The binder covers a patch of loops and strands on the cyanovirin-N homolog from Tuber borchii, a surface where aromatic and aliphatic side chains lie among charged ones. The binder itself is a 93-residue miniprotein made of helices and strands.

Target sequence: MSYADSSRNAVLTNGGRTLRAECRNADGNWVTSELDLDTCIGNPNGFLGWGMQNFSHSSEDIKLEEGGRKLTCRPKTVDGGFRERQGIDLNRIQNVNGRLVFQ

Starting binder sequence: DKEEKLERVKKILEEEGIEIDENEAGDRPKVLMVKAGKKTLAIELMKDGSLKVMPVRPPEDEEELRELLSKLGFSEEEIEEAIEEAEKAEKLQ

In silico complex, binder last:
């Protein structure tokens, strides 16, 4: 399951580090919510990983794809190069009563 | 098929209770991000159907990492190459 199943108008802000979407809450109302992805995604040596931090500090060209279901970018490796475009499925982000949360 | 080895690795990791996340971007090869305690590694499905493993953080207990990779079916040569690459990456930080 993904936040995208119950959210709309997903975009990235702040240079790609912040996910913003209108999330449907328990009352059926749409609530704007933001999640700083640098709190839950990292760049371990050119791979994207959950439960880590600060991926945006070492990644270029950060985009949402597939209607907000995937985050892609060009992450830097420790040797100073960039890996080809990598993606991470945003299936660890849920809409909990109108709030984007990492779970 | 090309994905059979990856699916077998996923099954072993799941049977061991090891947390995994599967990453892909459109038409790109699949990557498993594997979190086994304090060990973090990436397993990438290459275009030729082979798997490449990279410990993305140097292991505190190298022997535990070697045992895990052996359980997953990697050869001693593949394991040595992965550890050497992780050590090189650490020195560059």
């Amino acid at each position: 399951m993904s936040y995208a199943d119950s959210s709309r108008n997903a975009v990235l802000t702040n240079g790609g580090r912040t996910l913003r979407a209108e999330c449907r809450n328990a009352d059926g109302n749409w609530v704007t919510s933001e999640l700083d992805l640098d709190t839950c995604i990292g760049n371990p040596n050119g791979f994207l990983g959950w439960g880590m931090q600060n991926f945006s500090h070492s990644s270029e060209d950060i985009k949402l794809e597939e209607g907000g279901r995937k985050l892609t970018c060009r992450p830097k490796t420790v040797d100073g190069g960039f890996r080809e475009r990598q993606g991470i499925d945003l299936n660890r982000i849920q809409n909990v009563n109108g709030r984007l949360v990492f779970q | 098929d090309k994905e059979e080895k990856l699916e077998r690795v996923k099954k072993i990791l799941e049977e061991e209770g090891i947390e995994i996340d599967e990453n892909e971007a459109g038409d790109r090869p699949k990557v498993l991000m594997v979190k086994a305690g304090k060990k973090t590694l990436a397993i990438e499905l290459m275009k030729d159907g082979s798997l490449k493993v990279m410990p993305v953080r140097p292991p505190e207990d190298e022997e535990e990492l070697r045992e895990l990779l052996s359980k997953l079916g990697f050869s001693e040569e593949e394991i040595e190459e992965a550890i050497e690459e992780a050590e090189k990456a650490e020195k560059l930080q």

All structures and binding outcomes here are computed, not measured. Each variant is made from and compared with the parent, meaning the best design so far. Substitutions are always in the binder, and target residues are marked as such.

## Variant 1

Binder N23 hydrogen-bonds to the backbone of target L48 and rests on target I88. R28 pairs with target E84, T40 touches target M52, and L92 lies against target V78 and D79. Is binding enhanced by N to Q at position 23, R to Q at 28, T to M at 40 and L to K at 92?

No, predicted binding is diminished, and the starting design remains the parent. The complex cannot be modelled reliably, so contacts offer no explanation.

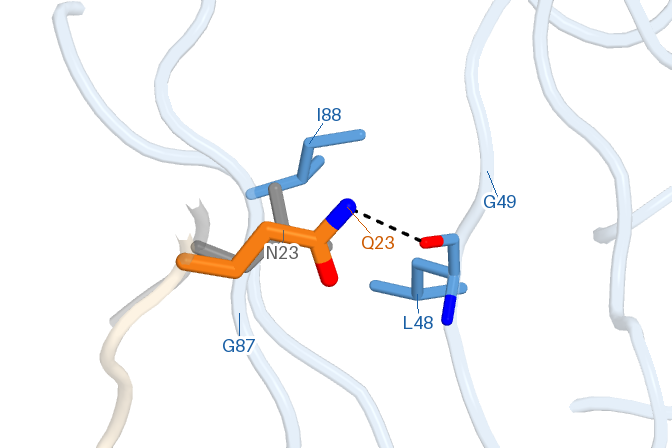
N to Q at position 23, with the old side chain in gray, the new one in orange and target L48, G49, G87 and I88 in blue. These views use one predicted model apiece and draw its polar contacts as dashes; some don't hold up in repeat predictions, and the text doesn't count them.

## Variant 2

M33 rests on target F47, which M54 only grazes. E87 has no steady contact, and L92 touches target V78 and D79. How do M to R at position 33, M to N at 54, E to K at 87 and L to A at 92 alter the interaction?

The predicted interaction is greatly diminished, and the parent stays. No dependable pose emerges, though giving up several hydrophobic side chains is a plausible cause.

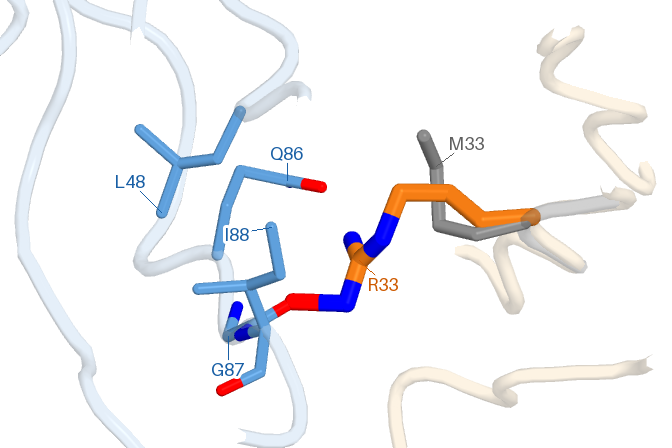
M to R at position 33, with the parent overlaid on the new pose and target L48, Q86, G87 and I88 drawn.

## Variant 3

T40, on the third strand, touches target M52, while M54, on the fourth, just reaches target F47. Is a variant with T to I at position 40 and M to H at 54 predicted to bind more strongly?

Yes, it appears to bind far more strongly and becomes the parent. I40 keeps the contact with target M52, and H54 settles against target F47. Elsewhere, A25 meets target K70 and G87, the G26 backbone bonds to target E66, and E24 loses its salt bridge to target K70. A ring may suit the phenylalanine, and isoleucine the nonpolar methionine, but this variant cannot divide the credit.

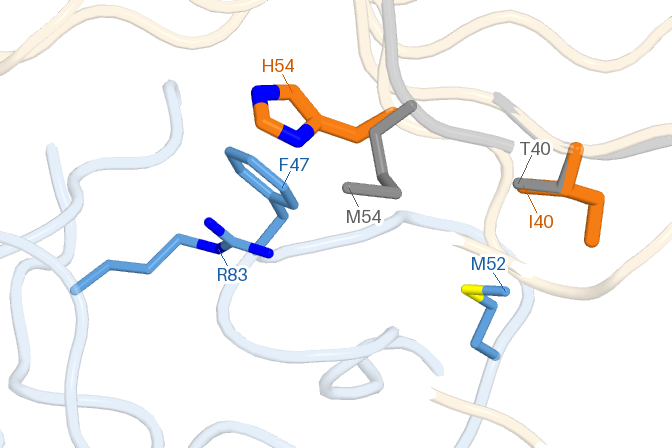
M to H at position 54 and T to I at 40, with target F47, M52 and R83.

## Variant 4

D27 skims target E84, P29 rests against it, the loop residue V56 touches target P44, and E63 has no steady contact. Could D to E at position 27, P to Q at 29, V to L at 56 and E to A at 63 boost affinity?

Yes, predicted binding improves, and all four carry forward. Q29 hydrogen-bonds to target E84, and L56 spans target P44 and F47, while E27 and A63 make no lasting contact. The contacts that A25 and G26 gain in variant 3 disappear. Leucine's longer reach and the new hydrogen bond are both possible contributors.

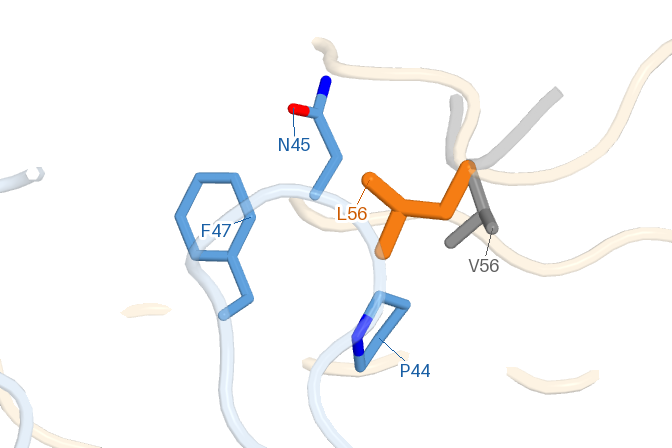
V to L at position 56, with target P44, N45 and F47.

## Variant 5

N23, on the first strand, bonds to the backbone of target L48 and touches target I88. Does N to V at position 23 leave affinity intact?

No, predicted affinity drops sharply, and the parent stays. V23 still touches target I88, but its side chain cannot form a hydrogen bond, which probably explains much of the loss. The salt bridge from E19 to target R92 also goes, as do contacts from the binder's last two residues to target V78 and D79.

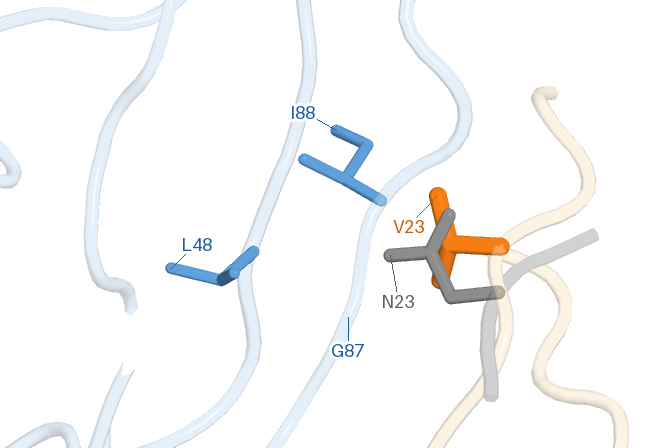
N to V at position 23, with target L48, G87 and I88.

## Variant 6

A25 brushes target E84, R85 and Q86, and Q29 bonds to target E84. H54 and L56 share target F47, with L56 also on target P44. What is the call on A to Y at position 25, Q to Y at 29, H to Y at 54 and L to T at 56: keep, cut or indifferent?

Cut; predicted binding is far worse. Y25 gains broad contact, including a hydrogen bond to target E65, and Y54 touches target F47 and R83. However, Y29 has no steady partner, T56 trades target F47 for N45, and E19, D21 and E24 each lose an interaction. The added bulk may displace the first strand.

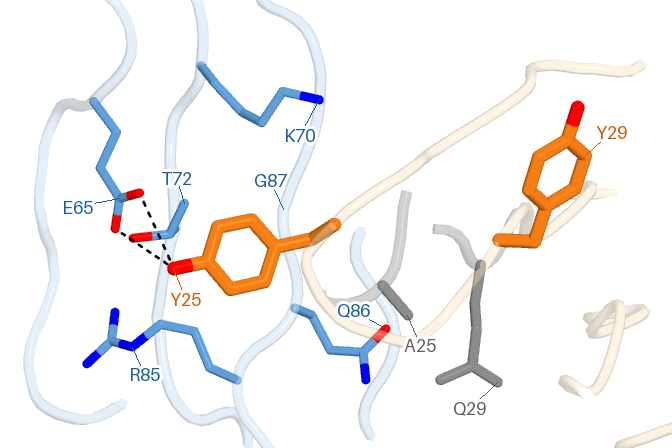
A to Y at position 25 and Q to Y at 29, with the parent overlaid on the new pose and target E65, K70, T72 and R85 to G87 drawn.

## Variant 7

L6, in the first helix, makes no lasting contact with the target. Is binding enhanced by L to F at position 6?

No, predicted binding is essentially unaltered, and the parent keeps leucine. F6 also stays off the interface, which likely explains the tolerance. E44 meets target F47 and K47 pairs with target E84, without evident benefit.

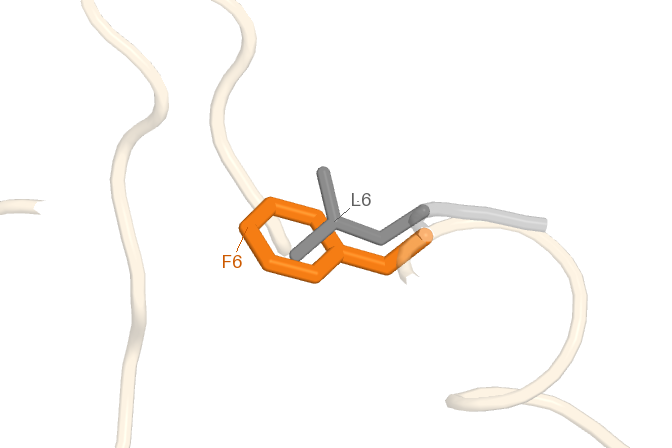
L to F at position 6, with no target residue near enough to draw.

## Variant 8

E27 has no steady partner, and H54 lies against target F47. How do E to D at position 27 and H to M at 54, both returns to starting residues, alter the interaction?

The modelled interaction is greatly diminished, so neither is kept. D27 grazes target E84, M54 still touches target F47, and K35 comes near the like charge of target R92. Methionine may fit the phenylalanine less well than a flat ring does, though its effect is not isolated.

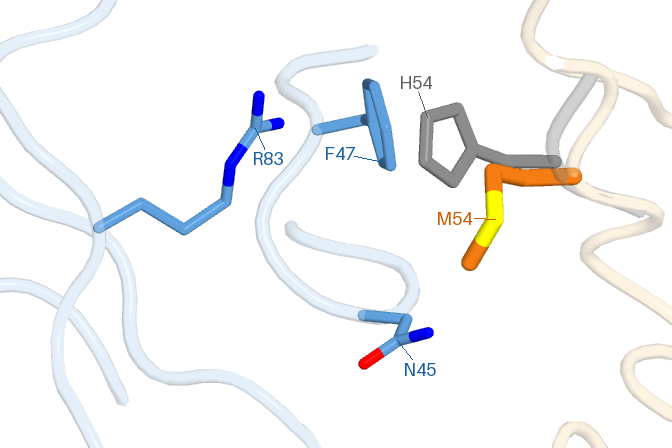
H to M at position 54, with target N45, F47 and R83.

## Variant 9

N23 engages target L48 and I88. E24, though near the like charge of target E66, pairs with target K70 and bonds backbone to backbone with target G87. A36 has no steady contact, and L92 covers target V78 and D79. Is a variant with N to V at position 23, E to D at 24, A to G at 36 and L to K at 92 predicted to bind more strongly?

No, it appears to bind far more weakly and is dropped. Its pose is uncertain, but V23, costly alone in variant 5, could account for the result.

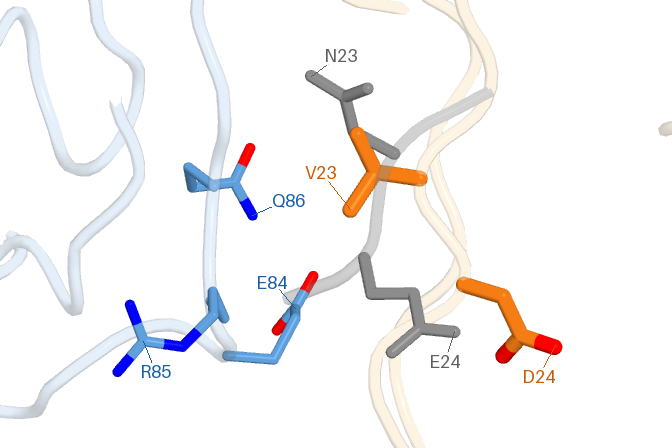
N to V at position 23 and E to D at 24, with the parent overlaid on the new pose and target E84, R85 and Q86 drawn.

## Variant 10

N23 holds the backbone of target L48 and touches target I88, while H54 meets target F47. Could N to M at position 23 and H to W at 54 boost affinity?

No, binding is expected to fall steeply, and the parent stays. M23 keeps target I88 but lacks the hydrogen bond, and W54 touches target F47 and R83. E19 separates from target R92, and M33 from target F47. The missing hydrogen bond echoes variant 5 and makes position 23 a suspect.

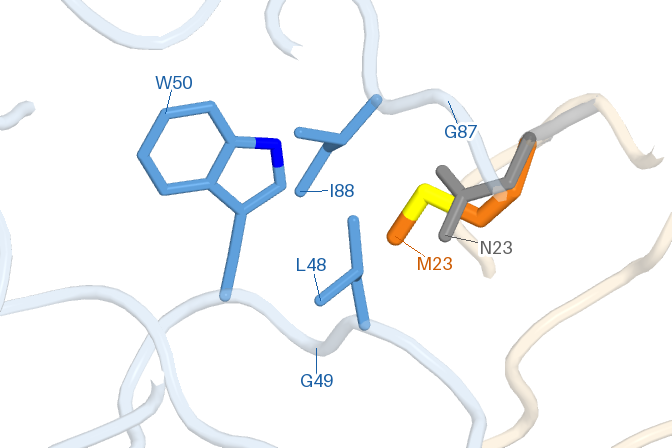
N to M at position 23, with target L48, G49, W50, G87 and I88.

## Variant 11

The ring of H54 rests on target F47. Does H to W at position 54, on its own, leave affinity intact?

Yes, predicted affinity is about the same, and the parent retains histidine. W54 contacts target F47 and also reaches target R83. The site seems to accept a larger ring without rewarding it, which points to M23 as the main liability in variant 10.

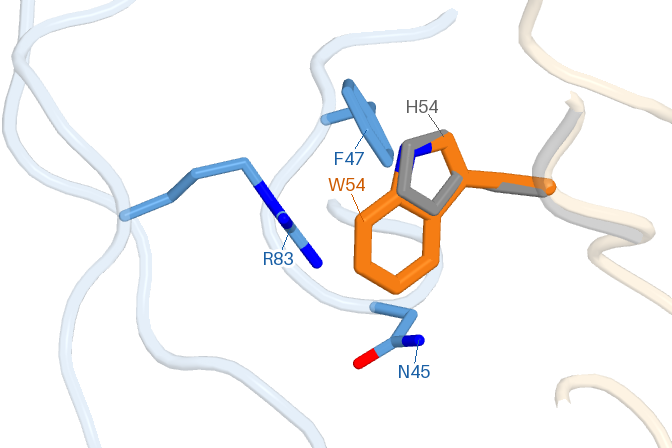
H to W at position 54, with target N45, F47 and R83.

## Variant 12

K5 sits in the first helix with no steady target contact. What is the call on K to R at position 5: keep, cut or indifferent?

Keep; predicted binding improves slightly, and this becomes the parent. R5 preserves the positive charge and likewise stays off the target, so contacts do not explain the gain.

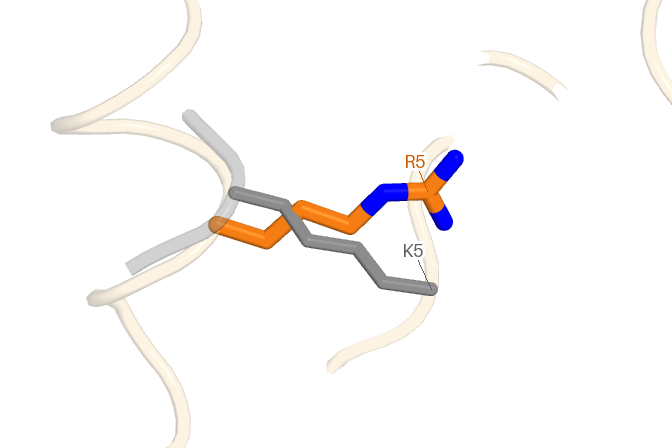
K to R at position 5, with no target residue near enough to draw.

## Variant 13

L56 lies across target P44 and F47. Is binding enhanced by L to I at position 56?

No, computed binding is diminished, and leucine stays. I56 touches the same pair. Elsewhere, M33 gains target P44, K35 gains target M52, and L92 loses target V78. Isoleucine branches next to the backbone, as valine and threonine do, and that shape may fit here less well.

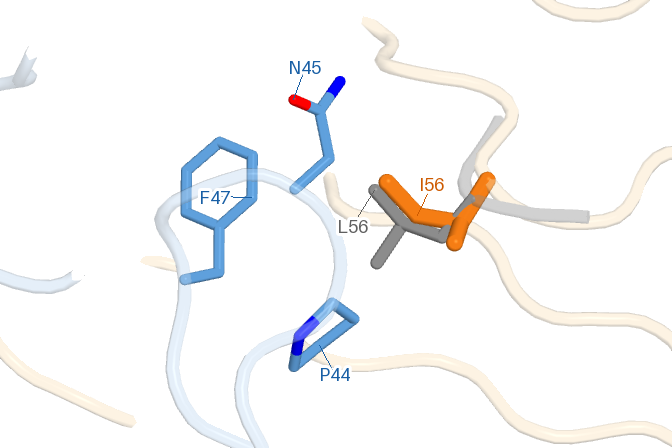
L to I at position 56, with target P44, N45 and F47.

## Variant 14

K35, on the second strand, has no lasting contact, while H54 sits against target F47. How do K to P at position 35 and H to M at 54 alter the interaction?

The predicted interaction is greatly diminished, and both are discarded. M54 touches target R83 instead of F47, P35 finds no partner, and E19 loses target R92. Losing the ring again accompanies a large decline, although proline could also distort the strand.

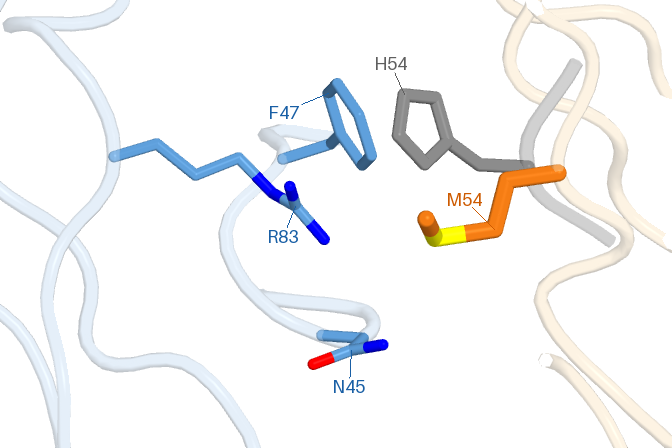
H to M at position 54, with target N45, F47 and R83.

## Variant 15

The small amide of N23 bonds to the backbone of target L48, beside target I88. Is a variant with N to F at position 23 predicted to bind more strongly?

No, it appears to bind much more weakly, and the parent stays. There is no trustworthy pose to inspect, but the phenyl ring cannot replace the hydrogen bond and may be too bulky.

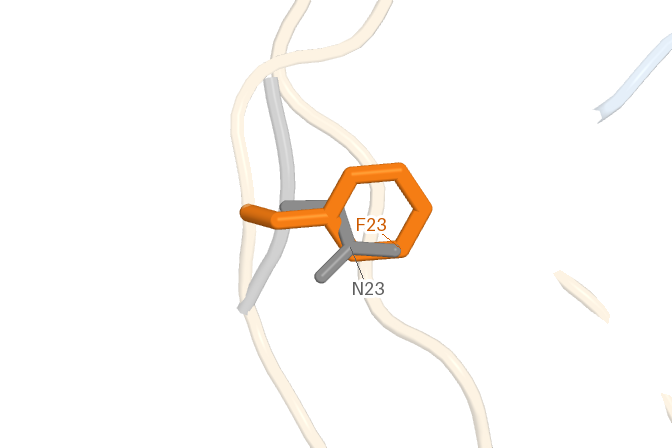
N to F at position 23, with the parent overlaid on the new pose and no target residue near enough to draw.

## Variant 16

D21 rests on target W50 and pairs with target R92. G26 bonds backbone to backbone with target R85, and M33 and A42 touch target F47. Could D to I at position 21, G to Y at 26, M to V at 33 and A to V at 42 boost affinity?

No, predicted binding is greatly reduced, and none carries forward. The binder docks differently, with I21 on target G49 and M52, Y26 on target F47 and the L48 backbone, V33 on target P44, and V42 on target P44, N45 and F47. These largely nonpolar contacts apparently cannot make up for the original arrangement.

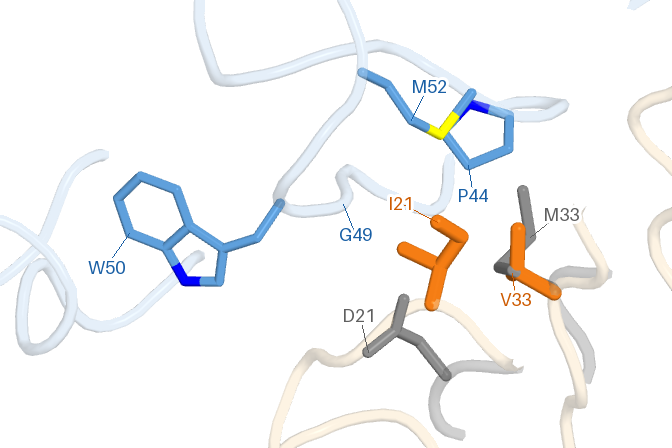
D to I at position 21 and M to V at 33, with the parent overlaid on the new pose and target P44, G49, W50 and M52 drawn.

## Variant 17

D21, on the first strand, lies against target W50 and forms a salt bridge with target R92. Does D to E at position 21 leave affinity intact?

No, predicted affinity drops sharply, and aspartate stays. E21 keeps the salt bridge but leaves target W50, which K39 now contacts. E19 loses target R92, and N23 loses target I88. Since the charge is unchanged, the extra length probably upsets the strand's fit.

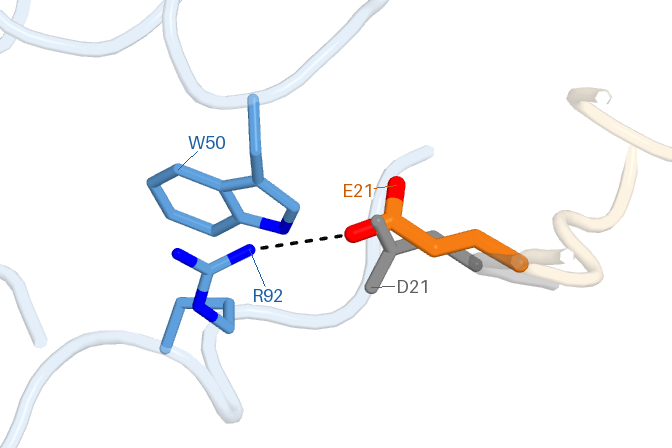
D to E at position 21, with target W50 and R92.

## Variant 18

D21 engages target W50 and R92, and M33 touches target F47. In this parent, Q29 only grazes target E84, and A89 skims target N45 and V78. What is the call on D to E at position 21, Q to H at 29, M to S at 33 and A to N at 89: keep, cut or indifferent?

Cut; predicted binding is far worse, and the pose is unreliable. E21 is costly by itself, and serine may additionally remove hydrophobic cover from target F47.

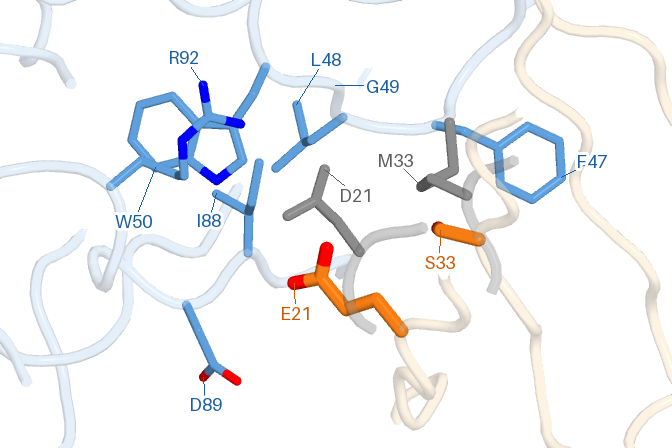
D to E at position 21 and M to S at 33, with target F47 to W50, I88, D89 and R92.

## Variant 19

N23 still bonds to the backbone of target L48 and touches target I88. Is binding enhanced by N to V at position 23, now that the parent carries R5?

No, predicted binding is again greatly diminished, and the parent stays. This time the binder cannot be placed with confidence, but the result agrees with a need for asparagine's hydrogen bond.

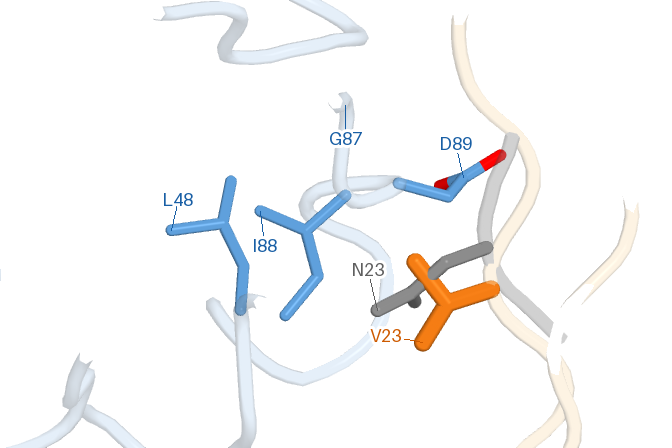
N to V at position 23, with target L48, G87, I88 and D89.

## What the target wants

The best design is variant 12: DKEERLERVKKILEEEGIEIDENEAGERQKVLMVKAGKKILAIELMKDGSLKVHPLRPPEDEAELRELLSKLGFSEEEIEEAIEEAEKAEKLQ

It differs from the start by R5, E27, Q29, I40, H54, L56 and A63. It is predicted to bind far better, and its interface is modelled with confidence.

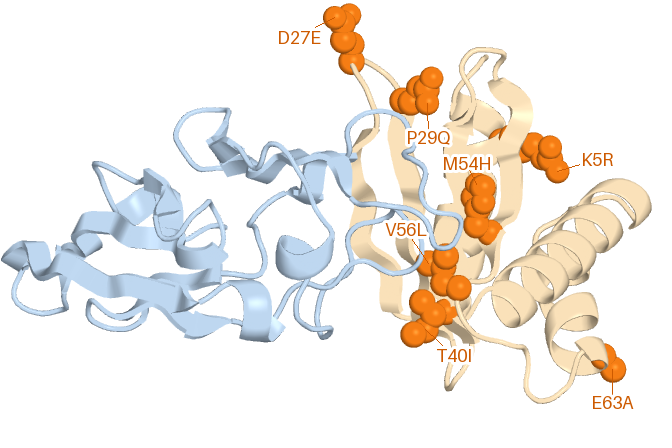
The whole final complex, with the target in pale blue, the binder in pale orange and side chains that differ from the start as orange spheres.

The predictions favor a cluster around target F47, supplied by binder V31, M33, A42, H54 and L56. Position 54 seems to want a ring, with histidine and tryptophan about equal. Position 56, which also covers target P44, prefers leucine to isoleucine. Binder L92 adds contact with target V78 and D79, and K47 pairs with target E84, though neither is tested alone.

They also favor a precise polar fit along the first strand and the loop after it. That means asparagine at 23 for the backbone of target L48, and aspartate at 21 for target W50 and R92. Around these, E19 and E24 pair with target R92 and K70, while the backbones of E24 and G26 bond to target G87 and R85, respectively.

The models argue against hydrophobic replacements at 23, a longer acid at 21 and, less directly, methionine at 54. Matching charge or adding contacts is not enough for better predicted binding, because side-chain length and shape also appear to matter on this surface.